# Nanobody substitutions against a Planctomycetaceae cupin

The target is a cupin from a Planctomycetaceae bacterium.

Target sequence: MALGPVDKTKCTHRTIFPGVDIYTKAGNEMMVSLVEFQPGAVVEEHEHPHEQVGTVVQGRARFIVDGVENVLGPGDMYVIPGGVRHKVVALDEPVTAFDVFHPIREDYL

Starting nanobody, numbered sequentially: QVQLQESGGGLVQAGGSLRLSCAVSGILISEYGMYWYRQAPGKQRELVAIIYRSGKTYYADSAKGRFTISRDNTKNTVYLQMDNLKPEDTAVYYCNAFFLFTQYWGQGTQVTVSS

Folding the sequences together gives this model.
Amino acid sequence: MALGPVDKTKCTHRTIFPGVDIYTKAGNEMMVSLVEFQPGAVVEEHEHPHEQVGTVVQGRARFIVDGVENVLGPGDMYVIPGGVRHKVVALDEPVTAFDVFHPIREDYL
Amino acid sequence: QVQLQESGGGLVQAGGSLRLSCAVSGILISEYGMYWYRQAPGKQRELVAIIYRSGKTYYADSAKGRFTISRDNTKNTVYLQMDNLKPEDTAVYYCNAFFLFTQYWGQGTQVTVSS
């Protein structure tokens, strides 16, 4: 089944932390996730078995991945292998990030 | 206390079969995605199979067509049927329950496939 185009109204919406909203859609083996942060919002440190890759689309956020901190902005990309602990802190402006998970995170549906 | 206890591992000749079990207490497996992983010595842990809360399944390429994951919610137990085993399937196999920001791991069961 071909799916497209997909906008936020066709996604599953979930607020995962205060000020952090995700909009997700699964394909057969992978999942896209559009993440919207209010200024200063935090995705608290966690891990999951799924590999996560992505990019910052708008704004700037501090990414702490396996204890290594980097400030990322639009066009910067990241790779978070499964099981790697990570935390994300939006700076003083709204942040949009785009993530892909493999395999599918059913818990986001 | 949450416990995931794997069993059913052992030594088997290539071409043989094993059925792994993961008996779970302290949580209801119906509320989690249930995962099987394996780790061979000196290698990274790799995903083998998932059974989602919906009952839908996923298999890594190395497992497709040979392994079957299943669950019995009334016994709170997850299974991995492994057929046509190969020496490269030799590893410690781990059961995992995952949902949102919570996961639980078993202690693992050794599978050794001799040529």

All structures and binding effects described here, however plausible, are computed predictions and not measurements.

## Trial 1: L100F and F101T

What is the expected binding outcome of L100F with F101T?

Result: Probably diminished binding, so the starting design stays.

In the binder's CDR3 loop, Phe101 rests against the target's Ile16, Phe17 and His46, whereas the smaller threonine makes no lasting contact. Phenylalanine at 100 reaches target Ile16 but gives up leucine's contacts with Arg14 and Arg105. Uncovering a largely hydrophobic patch may be the cost, though the substitutions are not tested separately.

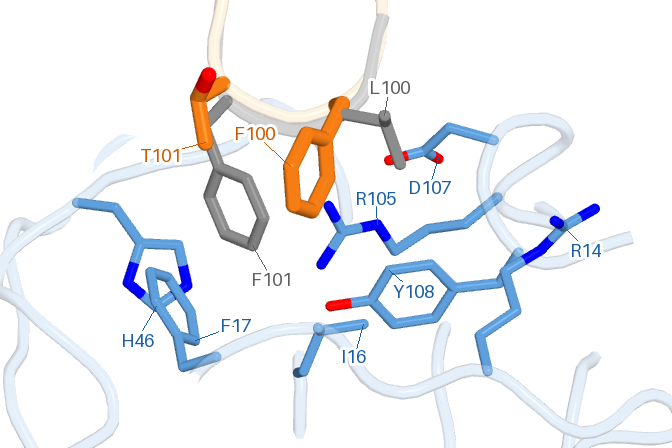
L100F and F101T near target Ile16, Phe17, His46 and Tyr108, with old side chains gray, new ones orange and target residues blue. Dashes in these pictures mark polar contacts in a single prediction; some don't hold up in repeat predictions, and the text doesn't count them.

## Trial 2: F98Y and Q103S

What happens to binding in the F98Y, Q103S variant?

Result: It is predicted to go up, and both substitutions are carried forward.

Tyr98 in CDR3 keeps the ring against target His48, Pro49 and His50 and adds hydrogen bonds to Arg105 and Asp107. Its hydroxyl appears to suit these charged neighbours. Binder Ser103 retains glutamine's hydrogen bond to target Glu47 and also nestles against that residue, so either substitution could contribute.

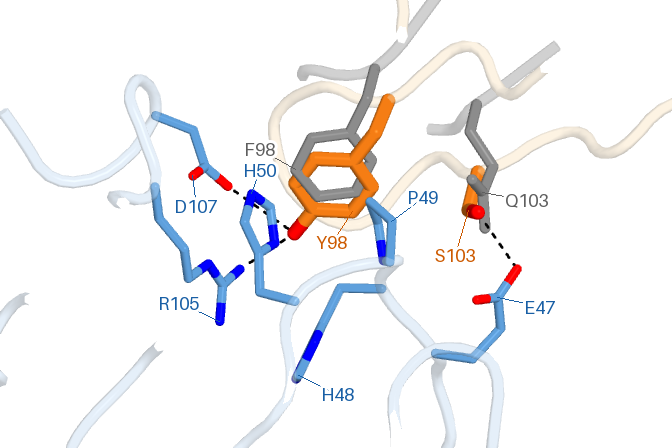
F98Y and Q103S with target Glu47, His48, Pro49, His50, Arg105 and Asp107.

## Trial 3: Y52K and L100H

Is Y52K with L100H harmful or helpful?

Result: Harmful, according to the prediction, and neither is kept.

Tyr52 in CDR2 hydrogen-bonds to the backbone of target Ile104. Lysine loses that bond while still touching Glu106, and binder Gly33 loses its backbone bond to that glutamate. His100 keeps the backbone bond to target Asp107 but not leucine's packing. A positive charge near Glu106 seems insufficient to offset these losses.

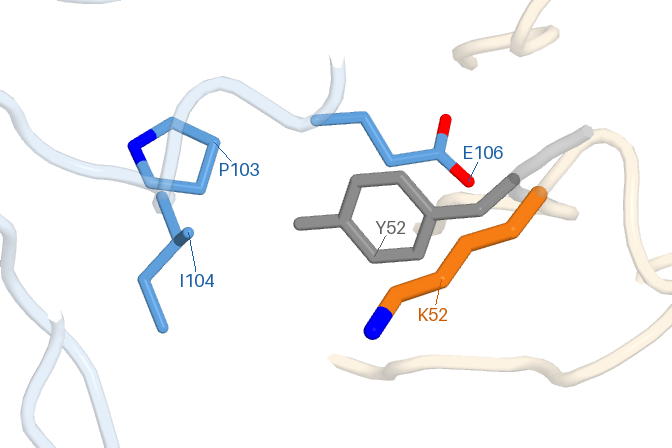
Y52K beside target Pro103, Ile104 and Glu106.

## Trial 4: F99R and S103Q

Does F99R with S103Q compromise binding relative to the best design so far?

Result: Yes, predicted binding suffers greatly, and the pair is dropped.

Beforehand, binder Phe99 lies against target Glu106 and Asp107, and Ser103 bonds to target Glu47. The variant cannot be placed reliably, so its contacts are unknown. Because the starting design accommodates Gln103, suspicion falls on Arg99, despite the acidic residues nearby.

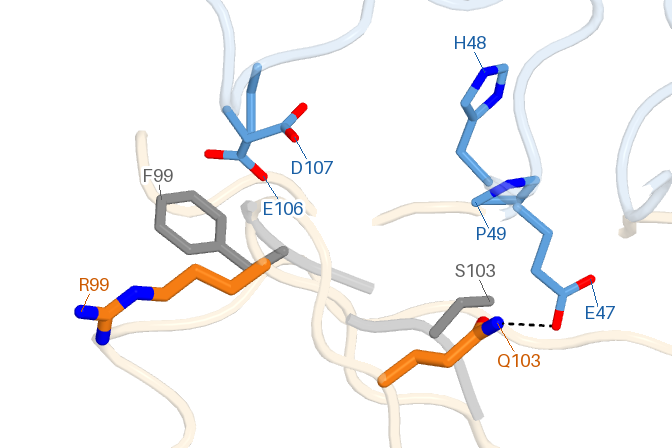
F99R and S103Q with target Glu47, Glu106 and Asp107.

## Trial 5: Y98G

What is the expected binding outcome of Y98G?

Result: Probably much weaker binding, so Tyr98 stays.

This binder tyrosine spans two stretches of the target, His48 to His50 on one side and Arg105 and Asp107 on the other. With glycine, no dependable arrangement of the complex emerges. Removing the side chain likely leaves a gap between those stretches and may also loosen CDR3.

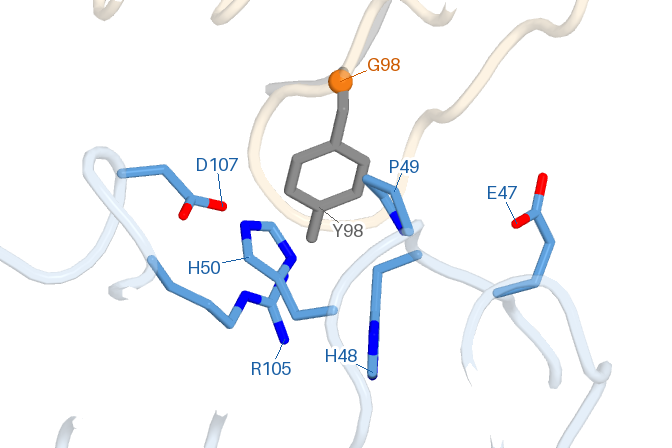
Y98G among target His48, Pro49, His50, Arg105 and Asp107.

## Trial 6: Y35E and S103A

What happens to binding in the Y35E, S103A variant?

Result: It is expected to fall sharply, and neither substitution is kept.

Tyr35 in CDR1 sits against target Pro49 and His50 and hydrogen-bonds to the histidine. Glutamate replaces its ring with a charge, while alanine lacks the hydroxyl of Ser103, a partner of target Glu47. The variant's position is too uncertain to show which loss matters more.

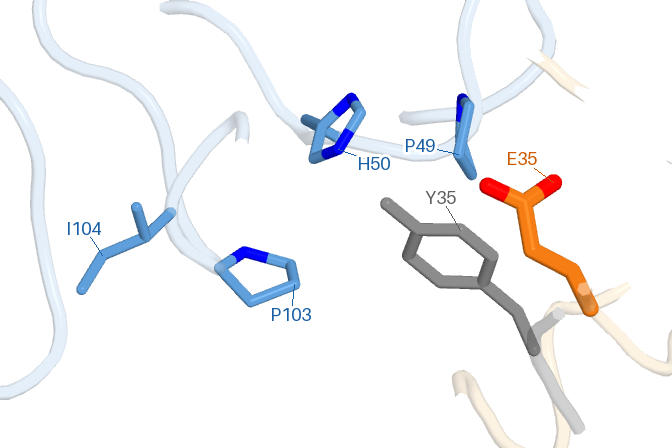
Y35E near target Pro49, His50, Pro103 and Ile104.

## Trial 7: Y35F and R53H

Is Y35F with R53H harmful or helpful?

Result: Very harmful, as modelled, so both are set aside.

Phe35 still meets target Pro49 and His50, but without a hydroxyl it loses the hydrogen bond to His50. In CDR2, His53 preserves arginine's backbone bond and packing with target Glu106, though histidine is mostly uncharged. The missing hydroxyl, the missing charge or both could be responsible.

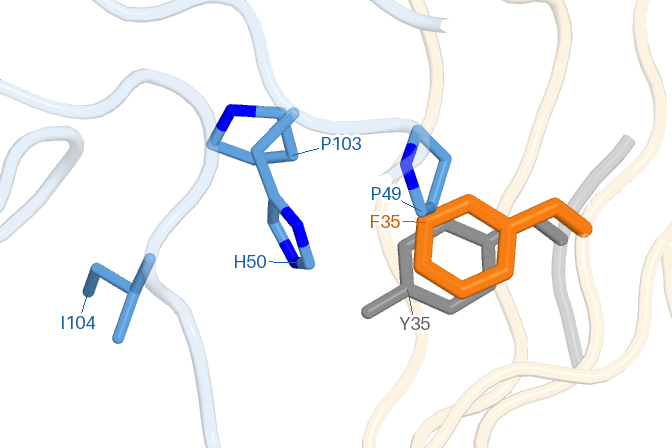
Y35F beside target Pro49 and His50.

## Trial 8: F101Y

Does F101Y compromise binding relative to the best design so far?

Result: No, it is a predicted improvement, and Tyr101 is carried forward.

The binder's ring stays against target Ile16, Phe17, His46 and Tyr108, and a hydrogen bond to Tyr108 appears. This lone substitution earns the credit, probably because the hydroxyl finds a polar partner without disturbing the hydrophobic packing.

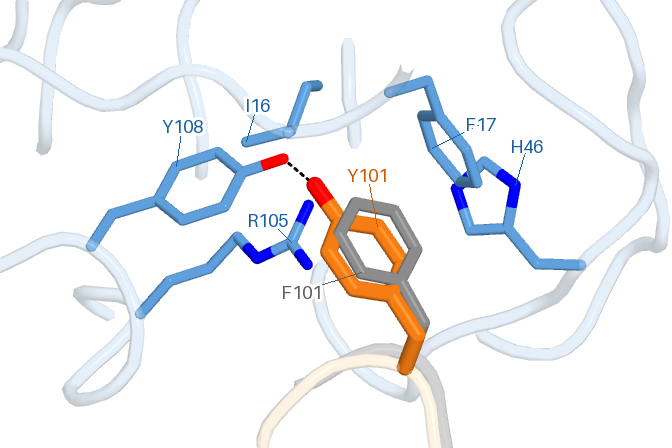
F101Y among target Ile16, Phe17, His46 and Tyr108.

## Trial 9: Y52R and R53K

What is the expected binding outcome of Y52R with R53K?

Result: Probably greatly diminished binding, so Tyr52 and Arg53 remain.

Arg52 keeps the bond to the backbone of target Ile104, and both new residues still contact Glu106. The losses lie elsewhere: binder Gly33 no longer bonds to Glu106, and binder Tyr58 trades target Glu29 for Pro103. CDR2 may sit differently, but the contacts at the substituted positions do not explain so large a drop.

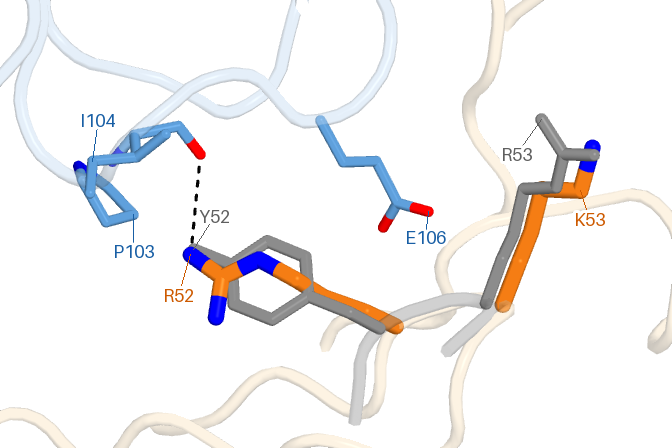
Y52R and R53K with target Pro103, Ile104 and Glu106.

## Trial 10: Y35E

What happens to binding in the Y35E variant?

Result: Computed binding goes down steeply, and Tyr35 stays.

Even with binder Ser103 intact, the nanobody has no reliable placement, so Y35E alone is enough to do the damage. Target Pro49 and His50 appear to need an aromatic face, which a flexible, charged glutamate cannot supply.

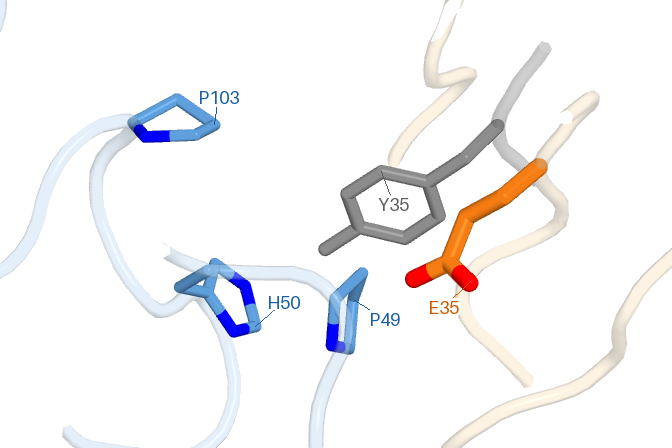
Y35E with target Pro49, His50 and Pro103.

## Trial 11: R53L and Y101D

Is R53L with Y101D harmful or helpful?

Result: Strongly harmful, the prediction suggests, and neither is adopted.

Asp101 only grazes target Phe17, abandoning tyrosine's contacts with Ile16, His46 and Tyr108. A short, charged side chain is probably a poor match for that patch. Leu53 retains the backbone bond and packing with target Glu106 but offers no positive charge, which may add to the loss.

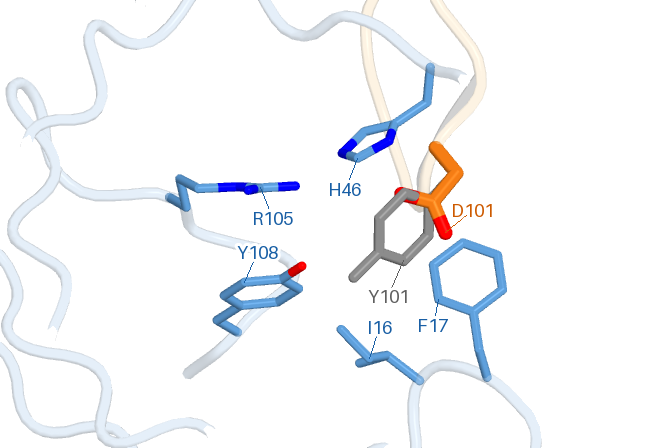
Y101D near target Ile16, Phe17, His46 and Tyr108.

## Trial 12: N96K and Y101P

Does N96K with Y101P compromise binding relative to the best design so far?

Result: Yes, it is predicted to do so severely, and both are discarded.

Asn96 in CDR3 touches target Pro49, while Tyr101 covers the patch around target Phe17. The variant yields no trustworthy complex to inspect. Lysine may crowd the space by Pro49, and proline both removes an aromatic ring and restricts the backbone, so either could upset the loop.

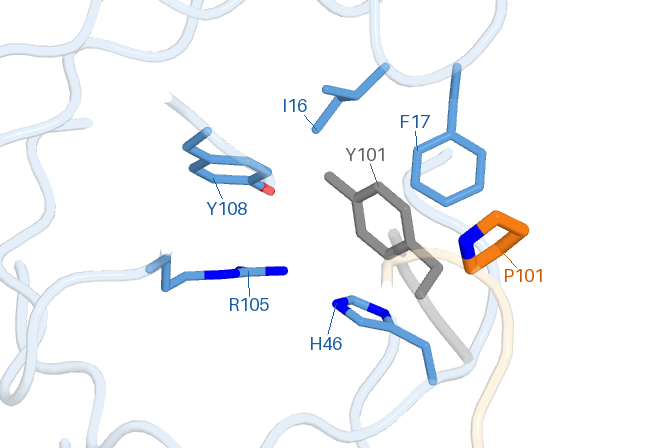
Y101P beside target Ile16, Phe17, His46 and Tyr108.

## Trial 13: I50V and S54N

What is the expected binding outcome of I50V with S54N?

Result: Probably improved binding, and both CDR2 substitutions are carried forward.

The smaller Val50 keeps isoleucine's contact with target Pro103, which binder Tyr58 now touches too. Ser54 only brushes target Glu106, and Asn54 has no consistent partner. Valine may let its neighbours settle around the proline, but the contacts do not clearly explain the gain or assign it to either substitution.

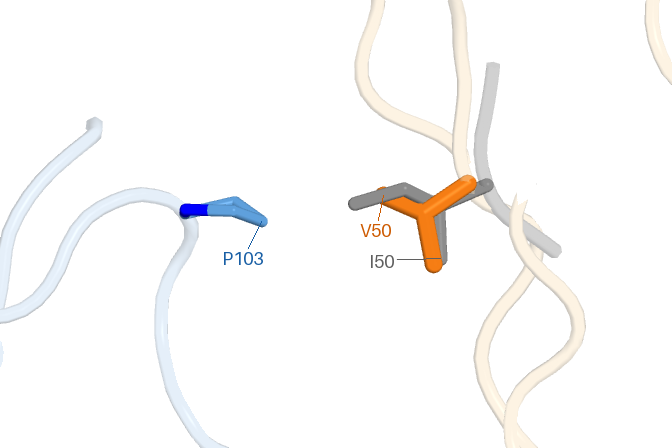
I50V next to target Pro103.

## Trial 14: F99T and Y101F

What happens to binding in the F99T, Y101F variant?

Result: It drops a long way in the prediction, so Phe99 and Tyr101 stay.

Thr99 scarcely reaches target Asp107, whereas phenylalanine lies against both Glu106 and Asp107. Phe101 keeps its packing but loses the hydrogen bond to target Tyr108, undoing trial 8. That reversal probably accounts for part of the drop, and the lost ring at 99 may add to it.

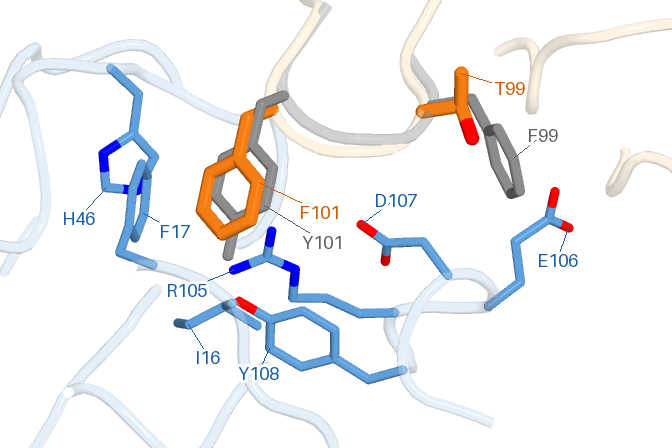
F99T and Y101F with target Phe17, Glu106, Asp107 and Tyr108.

## Trial 15: V50Y

Is V50Y harmful or helpful?

Result: Very harmful to modelled binding, so Val50 is retained.

Tyrosine still touches target Pro103, but its neighbours suffer. Binder Tyr58 loses its contact with Pro103 and its hydrogen bond to target Glu29, and binder Gly33 loses its bond to target Glu106. Since valine and isoleucine both fit here, the ring is probably too bulky.

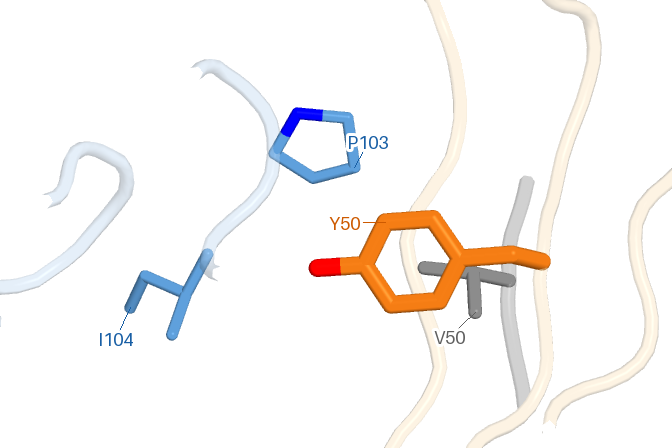
V50Y beside target Pro103 and Ile104.

## Trial 16: R53H and L100Y

Does R53H with L100Y compromise binding relative to the best design so far?

Result: Yes, a large loss is expected, and neither is kept.

In the best design so far, Arg53 forms a salt bridge with target Glu106, which histidine replaces with a hydrogen bond. Tyr100 contacts target Asp107 just as leucine does. The lost charge pairing is a plausible cause, though a penalty from the larger residue at 100 cannot be excluded.

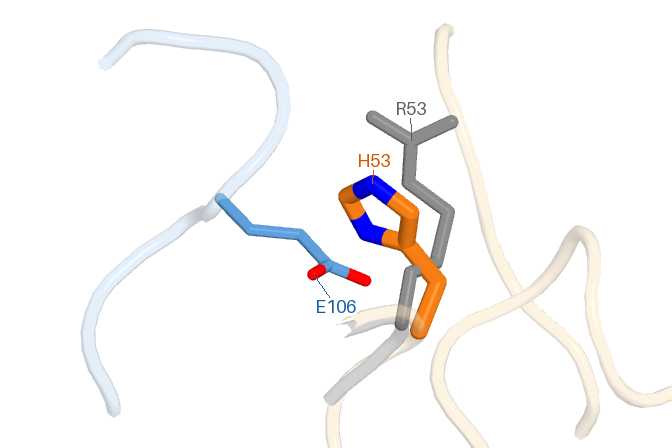
R53H with target Glu106.

## Trial 17: Y58A

What is the expected binding outcome of Y58A?

Result: Probably about the same binding, and the design keeps Tyr58.

This CDR2 tyrosine hydrogen-bonds to target Glu29 and His102 and rests against Pro103. Alanine holds none of these contacts, but binder Lys64 gains a salt bridge with Glu29. Either that bridge compensates, or Tyr58 contributes less than its contacts suggest.

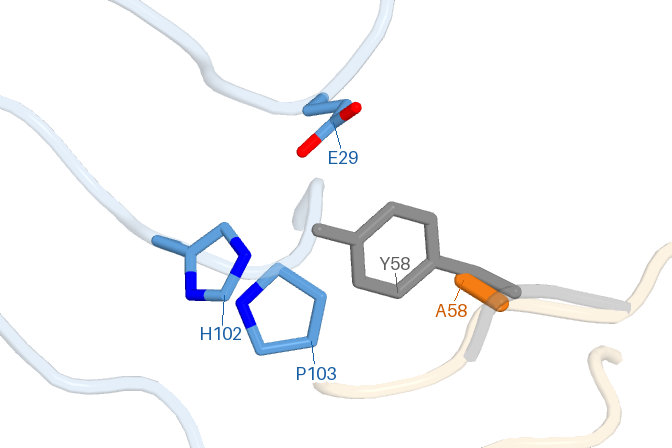
Y58A near target Glu29, His102 and Pro103.

## The final design: I50V, S54N, F98Y, F101Y and Q103S

The best design overall comes from trial 13 and is predicted to bind far better than the starting nanobody.

Final sequence: QVQLQESGGGLVQAGGSLRLSCAVSGILISEYGMYWYRQAPGKQRELVAVIYRNGKTYYADSAKGRFTISRDNTKNTVYLQMDNLKPEDTAVYYCNAYFLYTSYWGQGTQVTVSS

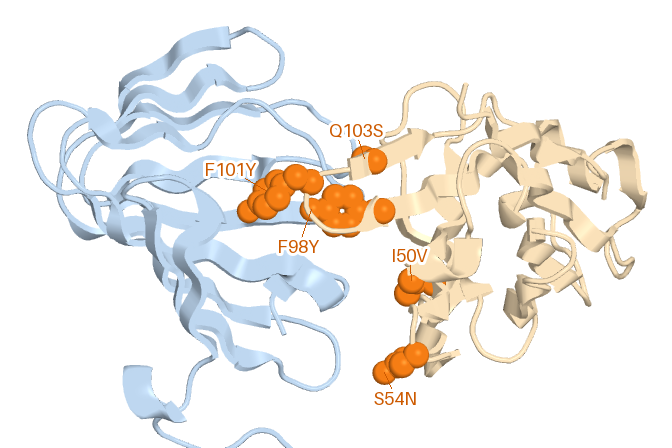
The whole final complex, with the target pale blue, the binder pale orange and side chains that differ from the start as orange spheres.

## What this target wants from a binder

The predictions favor tyrosines at binder positions 35, 98 and 101, where each combines ring packing with hydrogen bonding. Tyr35 meets target Pro49 and His50, Tyr98 links that loop to Arg105 and Asp107, and Tyr101 covers Ile16, Phe17 and His46 while bonding to Tyr108. Single substitutions support the importance of each.

Along target residues 104 to 107, the favored binder residues are aromatic Tyr52 and Phe99, positively charged Arg53, and Leu100 with its backbone hydrogen bond. A small polar serine at binder position 103 appears to suit target Glu47. These preferences are less certain because they come from paired substitutions. Binder position 50 does best with a compact hydrophobic side chain against target Pro103, while position 58 tolerates alanine.

The predictions argue against acidic residues at 35 and probably 101, glycine at 98, and a bulky ring at 50. They also give no support to trading the rings at 52 or 99 for positive charges, even though the neighbouring target surface is acidic.